# Antibody Fv substitutions against a bacterial glucosyl-3-phosphoglycerate phosphatase

The target is a bacterial glucosyl-3-phosphoglycerate phosphatase: MNHLLTLDQLANRYFIMRHGQSLANLQQVIVSHPQNGVDAYGLSEQGVTQVRESVQSSSRLDSKLLIVSSDFKRARESAQIAGELLGSSNPLQFDERLRERNFGEWELTPDSAYPLIWAGDEINPDNDEKGVESPNQVMARVTALVCEYEEKISGVTMLLISHGDALQILQTAFSKQCASEHRRQQHLETAEIRALSLSKNIC

The starting Fv, numbered sequentially along each chain: VH: QVQLQQPGAELVMPGASVKLSCKASGYTFTKHKMHWVKQRPGEGLEWIGEINTRTDHVNDNQKFKGKATLTVDKSSSTAYMQLSSLTSEDSAVYYCARKSDSLPYPSGLGYWGQGTSVTVSS VL: DIQMTQSPSSLSASLGGKVTITCKASQDIMQDLAWYQHKPGKGPRLLIHYANNLEPGIPSRFSGSGSGRDYSFSISNLEPVDIATYYCLQYFEGHTFGAGTKLELK

This is the structural model for those sequences.
């Protein structure tokens, strides 16, 4: 369910940023449940550096930016750094629809499981084996967020701070491709900032 | 009300350095980056770089690395560009500029100084 | 580095006519493109940003269009005050001016 399919153009500009390297990345474990990710597994020292360097080197962002972030600690800390460096005049906003894809029974297991899960996604975008949130379920919530802002405001530049799978799937939605295609989007590195553009409707 | 004031001209000797100033008024200096642009006579415009006036971070055109050094003095709302090891190729008009407030942003460079004409005499 | 190819390098046109200038980027710049008028002895004047958004105070006879890599700028109902050099600027990543287009009267 891609809520963006009904749009021909955007009233606002959207940038995305994946959180900086986190303690979950260093420990090579999946942290995707709010019980674990909201209050723990924040940025590593390298992650703080990554976010600072990425935000400072961007010539496209300024103090008028509206920042909307996942409330997971690693994303929240990334948002706090970005807001401080840009001198953002808007308060940081947090939205649970930007949380990482929930990986169900894989929670707190080695992140070497990701390729297995992604292989299933390519075959079935409703892949929910072992309680995993399907690519279509993620697409529905991240595109609902964007559509809400498209209805409420215009002329605003936004930075959406989120996670690896959530942002791969959001990019797929902006390209108006099926959620099963999310690994075919260019990989988004930790702390990387990327501009989004809405594709003309292909379907 | 946004104003960027620059001195009109500088005459300098080859091999010397010159420090160009851009005094800002009519807005909160630390909320906006300052940009610098070069125009040689009979040639087009060339972006030199930008400085974040809050953090002092510089993003510059690689072509000017080692030639131009961007700094700010927050207390006087003044941006500076130092040009080093001057040659005749550095003879040009140098502008400071700030982004427009027009939406959507980021926008183009909408507020410009009058420019400082630098002449490097032999 | 993003390169900008501006065409033509010069134009001659009659008063009251229409001219069109193009800029092509070496990559997609997502409409982060501005157009400038530059007259001798004056600083550049921003006319258009975000490919097609007219700056306050700029007459509606100026217009811009384009997306991706290909952008156009037009002046209709040409007036003597429009004699100038015109530049595009990409600001998607870093900043790159086009080489400029000198507009002259026939």

Binding was never measured, so every structure and outcome here comes from computational prediction.

## Round 1: VH H57Y

With H57Y in CDR-H2, predicted affinity increases. VH His57 packs against Gln56 on a target helix, whereas tyrosine also reaches Ser57, and nearby VH Thr55 gains a hydrogen bond to Gln56. The larger ring probably covers this helix better. The variant becomes the template.

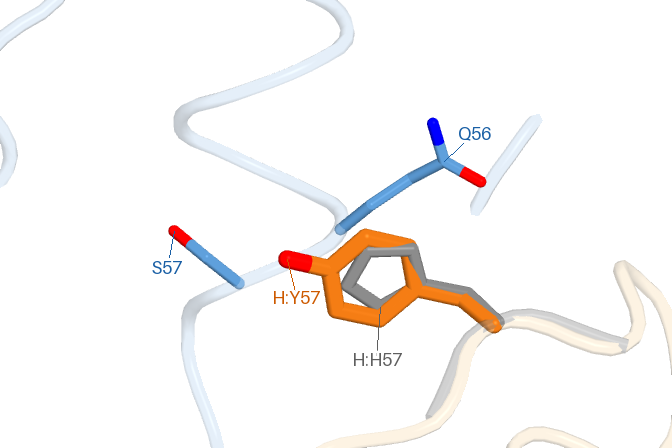
VH H57Y beside target Gln56 and Ser57, with the old side chain gray, the new one orange and target residues blue. In every panel, a dashed line is a polar contact in that particular model; the text follows the consensus of the predictions, so the two can differ.

## Round 2: VH T55Y/Y105N and VL F92Q

Predicted affinity falls sharply for this combination. In the template, VH Thr55 hydrogen-bonds to target Gln56, and VL Phe92 in CDR-L3 lies against target Arg60. VH Tyr105 in CDR-H3 packs on the target's Asp62, Lys64, Leu65 and Thr157 and bonds to its backbone.

The variant cannot be placed reliably and is dropped. Losing aromatic surface or crowding position 55 could each explain that.

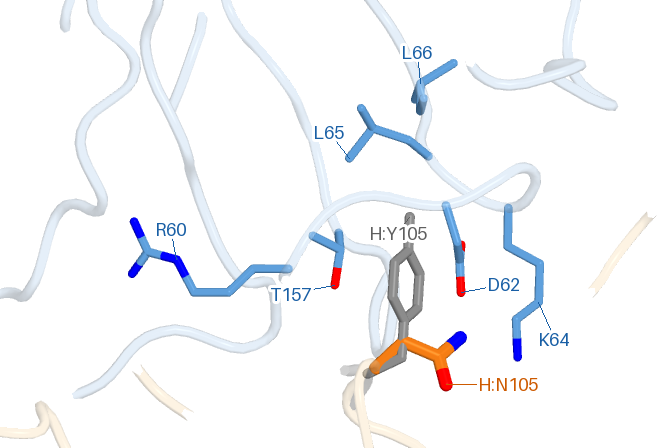
VH Y105N laid onto the earlier pose, with target Arg60, Asp62, Lys64, Leu65, Leu66 and Thr157.

## Round 3: VH S107M

The calculation strongly disfavors S107M in CDR-H3. VH Ser107 has no consistent contact with the target, and the methionine variant yields no dependable pose, so contacts offer no explanation. The template stays.

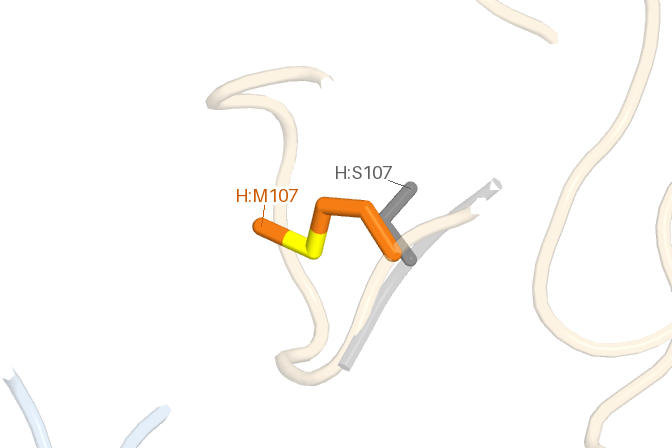
VH S107M, with no target residue close enough to draw.

## Round 4: VH H32E/S107M and VL M30D

Predicted affinity rises, and all three substitutions enter the template. In CDR-H1, VH His32 has no stable target contact, but Glu32 hydrogen-bonds to target Ser63. VH Met107 now packs against target Arg60 and Asp62. In CDR-L1, VL position 30 trades packing on target Ala195 for a salt bridge to Arg60 and a backbone hydrogen bond to Arg13.

The pose also shifts. VH Lys99 gains a bond to target Ser63, and VH Pro104 and Tyr105 reach target Gly155 and Asn12, respectively, while VH Lys31, Lys33 and Glu50 lose contacts. Since S107M alone is disfavored, methionine seems to need this new setting, though no single substitution can be credited.

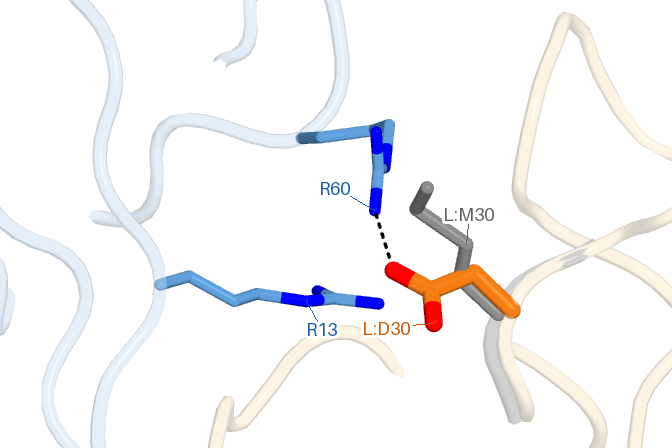
VL M30D near target Arg13 and Arg60, with the old binder laid onto the new pose.

## Round 5: VH T55L/Y57T and VL Y91E

This set is heavily disfavored by the calculation and is discarded. In the template, VH Thr55 and Tyr57 both engage target Gln56, while VL Tyr91 in CDR-L3 only grazes target Arg60. No reliable pose emerges for the variant. Leucine lacks threonine's hydroxyl and threonine lacks tyrosine's reach, which may loosen the hold on the helix, but the VL change could also contribute.

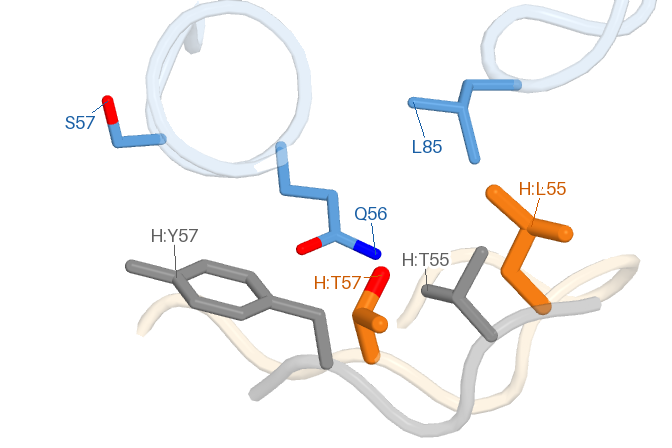
VH T55L/Y57T with target Gln56, Ser57 and Leu85.

## Round 6: VH K99R/G108A

Predicted affinity decreases with this CDR-H3 pair. VH Lys99 hydrogen-bonds to target Ser63. Arginine instead forms a salt bridge with target Asp62, but also presses its positive charge against target Lys64. VH Tyr105 loses contacts with target Asn12, Gly155 and Thr157.

Repulsion may offset the new bridge. Neither glycine nor alanine at VH 108 holds a target contact, though alanine could reshape the loop. The pair is not kept.

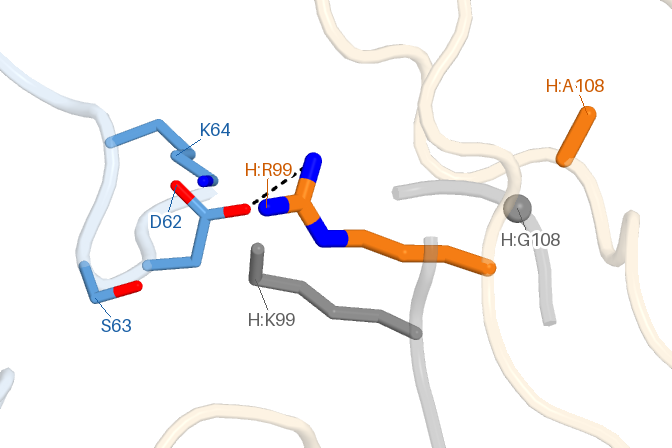
VH K99R/G108A with target Asp62, Ser63 and Lys64.

## Round 7: VH E32Y/K33T/Y105F

A large decrease in predicted affinity follows, leaving the template in place. VH Tyr32 merely brushes target Ser63, where glutamate makes a hydrogen bond, and VH Thr33 gives up lysine's faint contact with target Ser58. VH Phe105 keeps most of tyrosine's packing but loses target Thr157 and, lacking a hydroxyl, the bond to the Arg13 backbone.

Bonds from VH Lys99 to target Ser63 and from VL Phe92 to target Ser59 vanish too. The combined loss of polar contacts is a plausible cause.

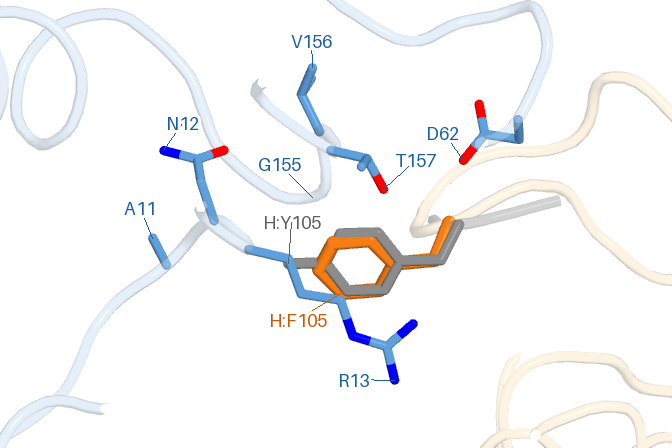
VH Y105F with target Ala11, Asn12, Arg13, Asp62, Gly155, Val156 and Thr157.

## Round 8: VL F92Y/E93N

The calculation favors this CDR-L3 pair, which joins the template. Like phenylalanine, VL Tyr92 packs on target Arg60 and bonds through its backbone to target Ser59. VL Asn93 lightly touches Ser59, where glutamate has no lasting contact. Such small differences do not clearly explain the gain.

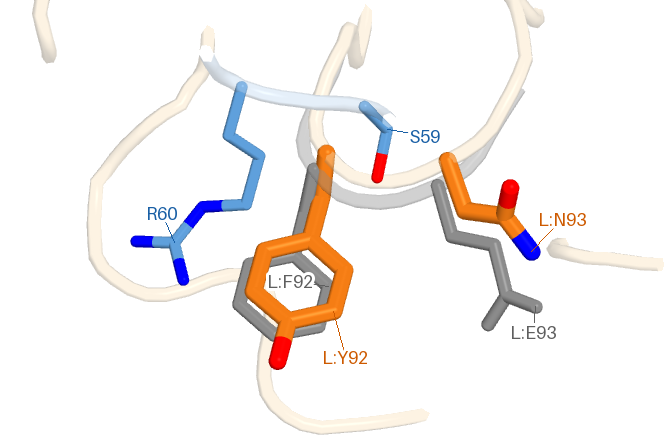
VL F92Y/E93N with target Ser59 and Arg60.

## Round 9: VH Y105L

Y105L on its own makes predicted affinity fall steeply. VH Tyr105 lies against target Asn12, Arg13 and Gly155 through Thr157, with hydrogen bonds to the backbone of Ala11, Arg13 and Gly155. Leucine packs only on target Lys64 and Thr157.

The pose shifts, and VH Glu32 and Lys99 release target Ser63. New contacts, including a salt bridge from VH Lys99 to target Asp62, do not compensate. Tyrosine, whose ring and hydroxyl appear to anchor the loop, is retained.

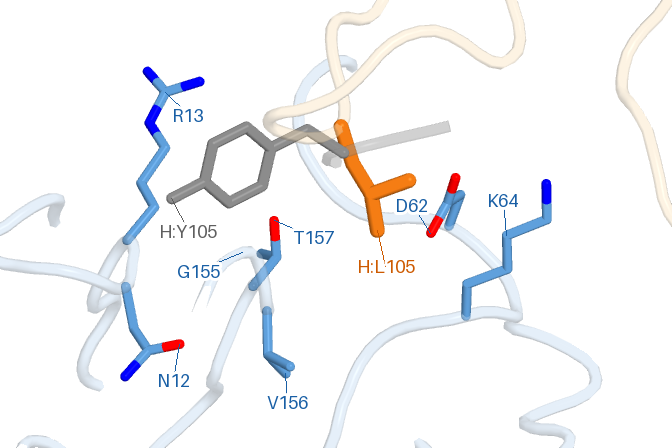
VH Y105L with target Asn12, Arg13, Asp62, Lys64, Gly155, Val156 and Thr157.

## Round 10: VH E32R

For E32R, predicted affinity decreases greatly. VH Glu32 accepts a hydrogen bond from target Ser63, while the arginine variant has no trustworthy pose. A long, positive side chain may be a poor match near target Lys64 and VH Lys99. Glutamate stays.

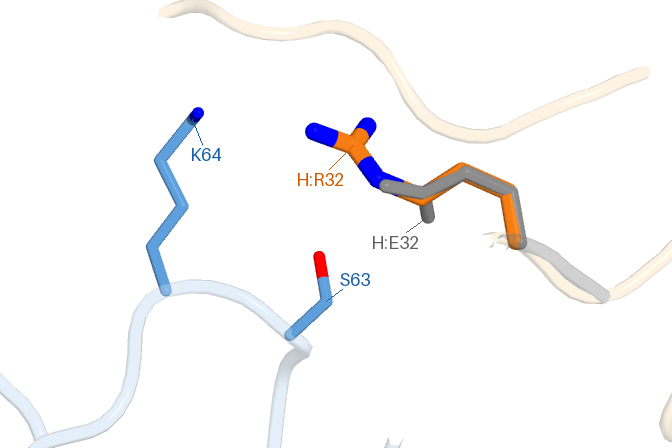
VH E32R laid onto the earlier pose, with target Ser63 and Lys64.

## Round 11: VH P106I

P106I in CDR-H3 is strongly disfavored by the calculation and is set aside. VH Pro106 packs against target Asp62 and Lys64, but isoleucine makes no sustained contact. VH Glu32 and Lys99 lose target Ser63, with Lys99 pairing with Asp62 and approaching the like-charged Lys64. VH Arg54 also leaves target Glu84. Proline's rigid backbone probably holds the loop in shape.

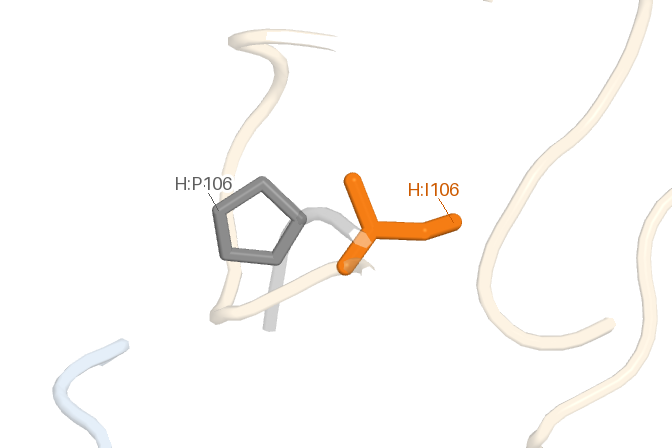
VH P106I, with the old binder laid onto the new pose and no target residue near enough to draw.

## Round 12: VH K99R/Y105L and VL H95F

Together these bring a large fall in predicted affinity, and none is kept. They replace VH Lys99, which bonds to target Ser63, VH Tyr105, which lies against target Arg13 and Gly155, and VL His95 in CDR-L3, which has no regular target contact. The pose becomes uncertain. Y105L alone is very costly, so it may account for the result.

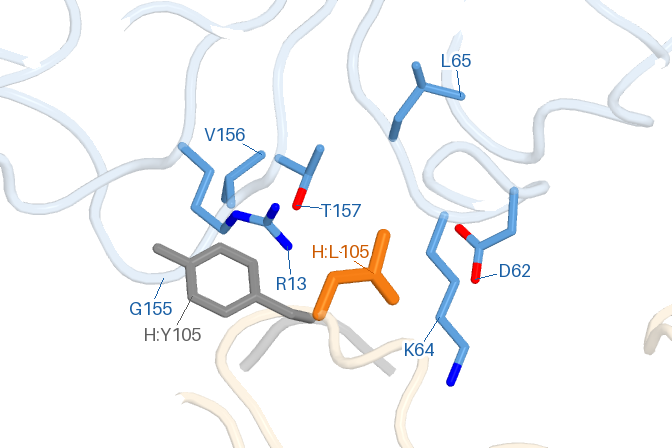
VH Y105L with target Arg13, Asp62, Lys64, Leu65, Gly155, Val156 and Thr157.

## Round 13: VL D30E

Predicted affinity is essentially unchanged by D30E. Either acid at VL 30 forms a salt bridge with target Arg60, although VH Tyr105 loses its packing on target Thr157 in the variant. Charge seems to matter more than length here. The template keeps aspartate.

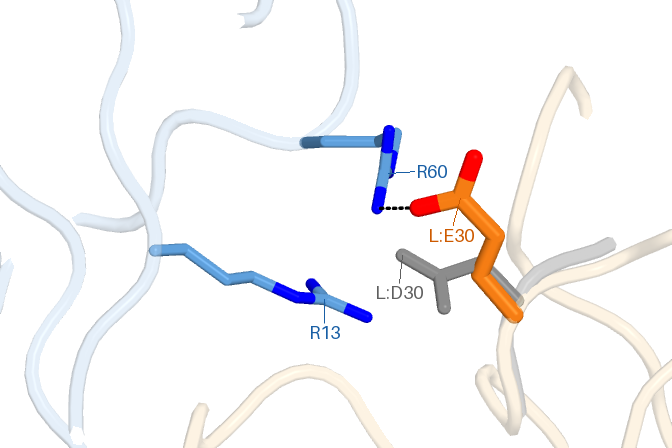
VL D30E with target Arg13 and Arg60.

## Round 14: VH D101P/M107Y

Predicted affinity falls a long way with these CDR-H3 substitutions, so the template stands. VH Asp101 forms a salt bridge with target Lys64, and VH Met107 packs on target Arg60 and Asp62. The variant has no convincing pose. Proline removes the charge and constrains the backbone, while tyrosine may fit less easily than flexible methionine. Either could be responsible.

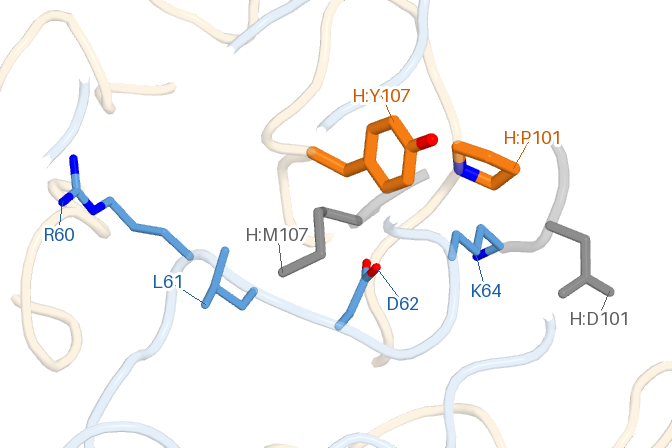
VH D101P/M107Y with target Arg60, Leu61, Asp62 and Lys64.

## What this target wants from a binder

The best design comes from round 8 and carries VH H32E/H57Y/S107M and VL M30D/F92Y/E93N. Its interface is confidently modelled, and its predicted affinity is far above that of the starting Fv.

Its sequence: VH: QVQLQQPGAELVMPGASVKLSCKASGYTFTKEKMHWVKQRPGEGLEWIGEINTRTDYVNDNQKFKGKATLTVDKSSSTAYMQLSSLTSEDSAVYYCARKSDSLPYPMGLGYWGQGTSVTVSS VL: DIQMTQSPSSLSASLGGKVTITCKASQDIDQDLAWYQHKPGKGPRLLIHYANNLEPGIPSRFSGSGSGRDYSFSISNLEPVDIATYYCLQYYNGHTFGAGTKLELK

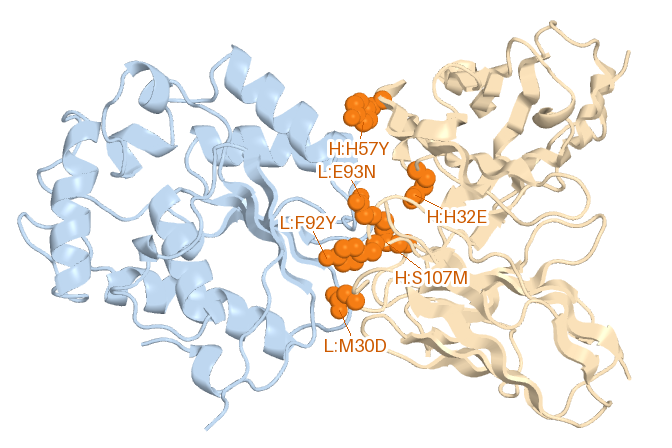
The whole final complex, with the target pale blue, the binder pale orange and side chains that differ from the start as orange spheres.

The predictions favor a CDR-H3 with tyrosine at VH 105, packing and hydrogen-bonding around target Arg13 and Gly155. Proline at VH 106 and, in this pose, methionine at VH 107 lie against the target loop from Arg60 to Lys64.

The target's basic residues are best met by acids: aspartate or glutamate at VL 30 for Arg60, VL Asp32 for Arg13 and Arg60, and VH Asp101 for Lys64. VH Glu32 and Lys99 supply hydrogen bonds to target Ser63. Aromatic rings suit VH 57, against target Gln56, and VL 92, against target Arg60, while VH Asn52, Arg54 and Thr55 add polar contacts to the target helices.

The clearest things to avoid are leucine at VH 105, isoleucine at VH 106 and arginine at VH 32. Variants that remove the hydroxyl at VH 105, replace VH Thr55 or Asp101, or put arginine at VH 99 are also disfavored, although those changes appear only in combinations.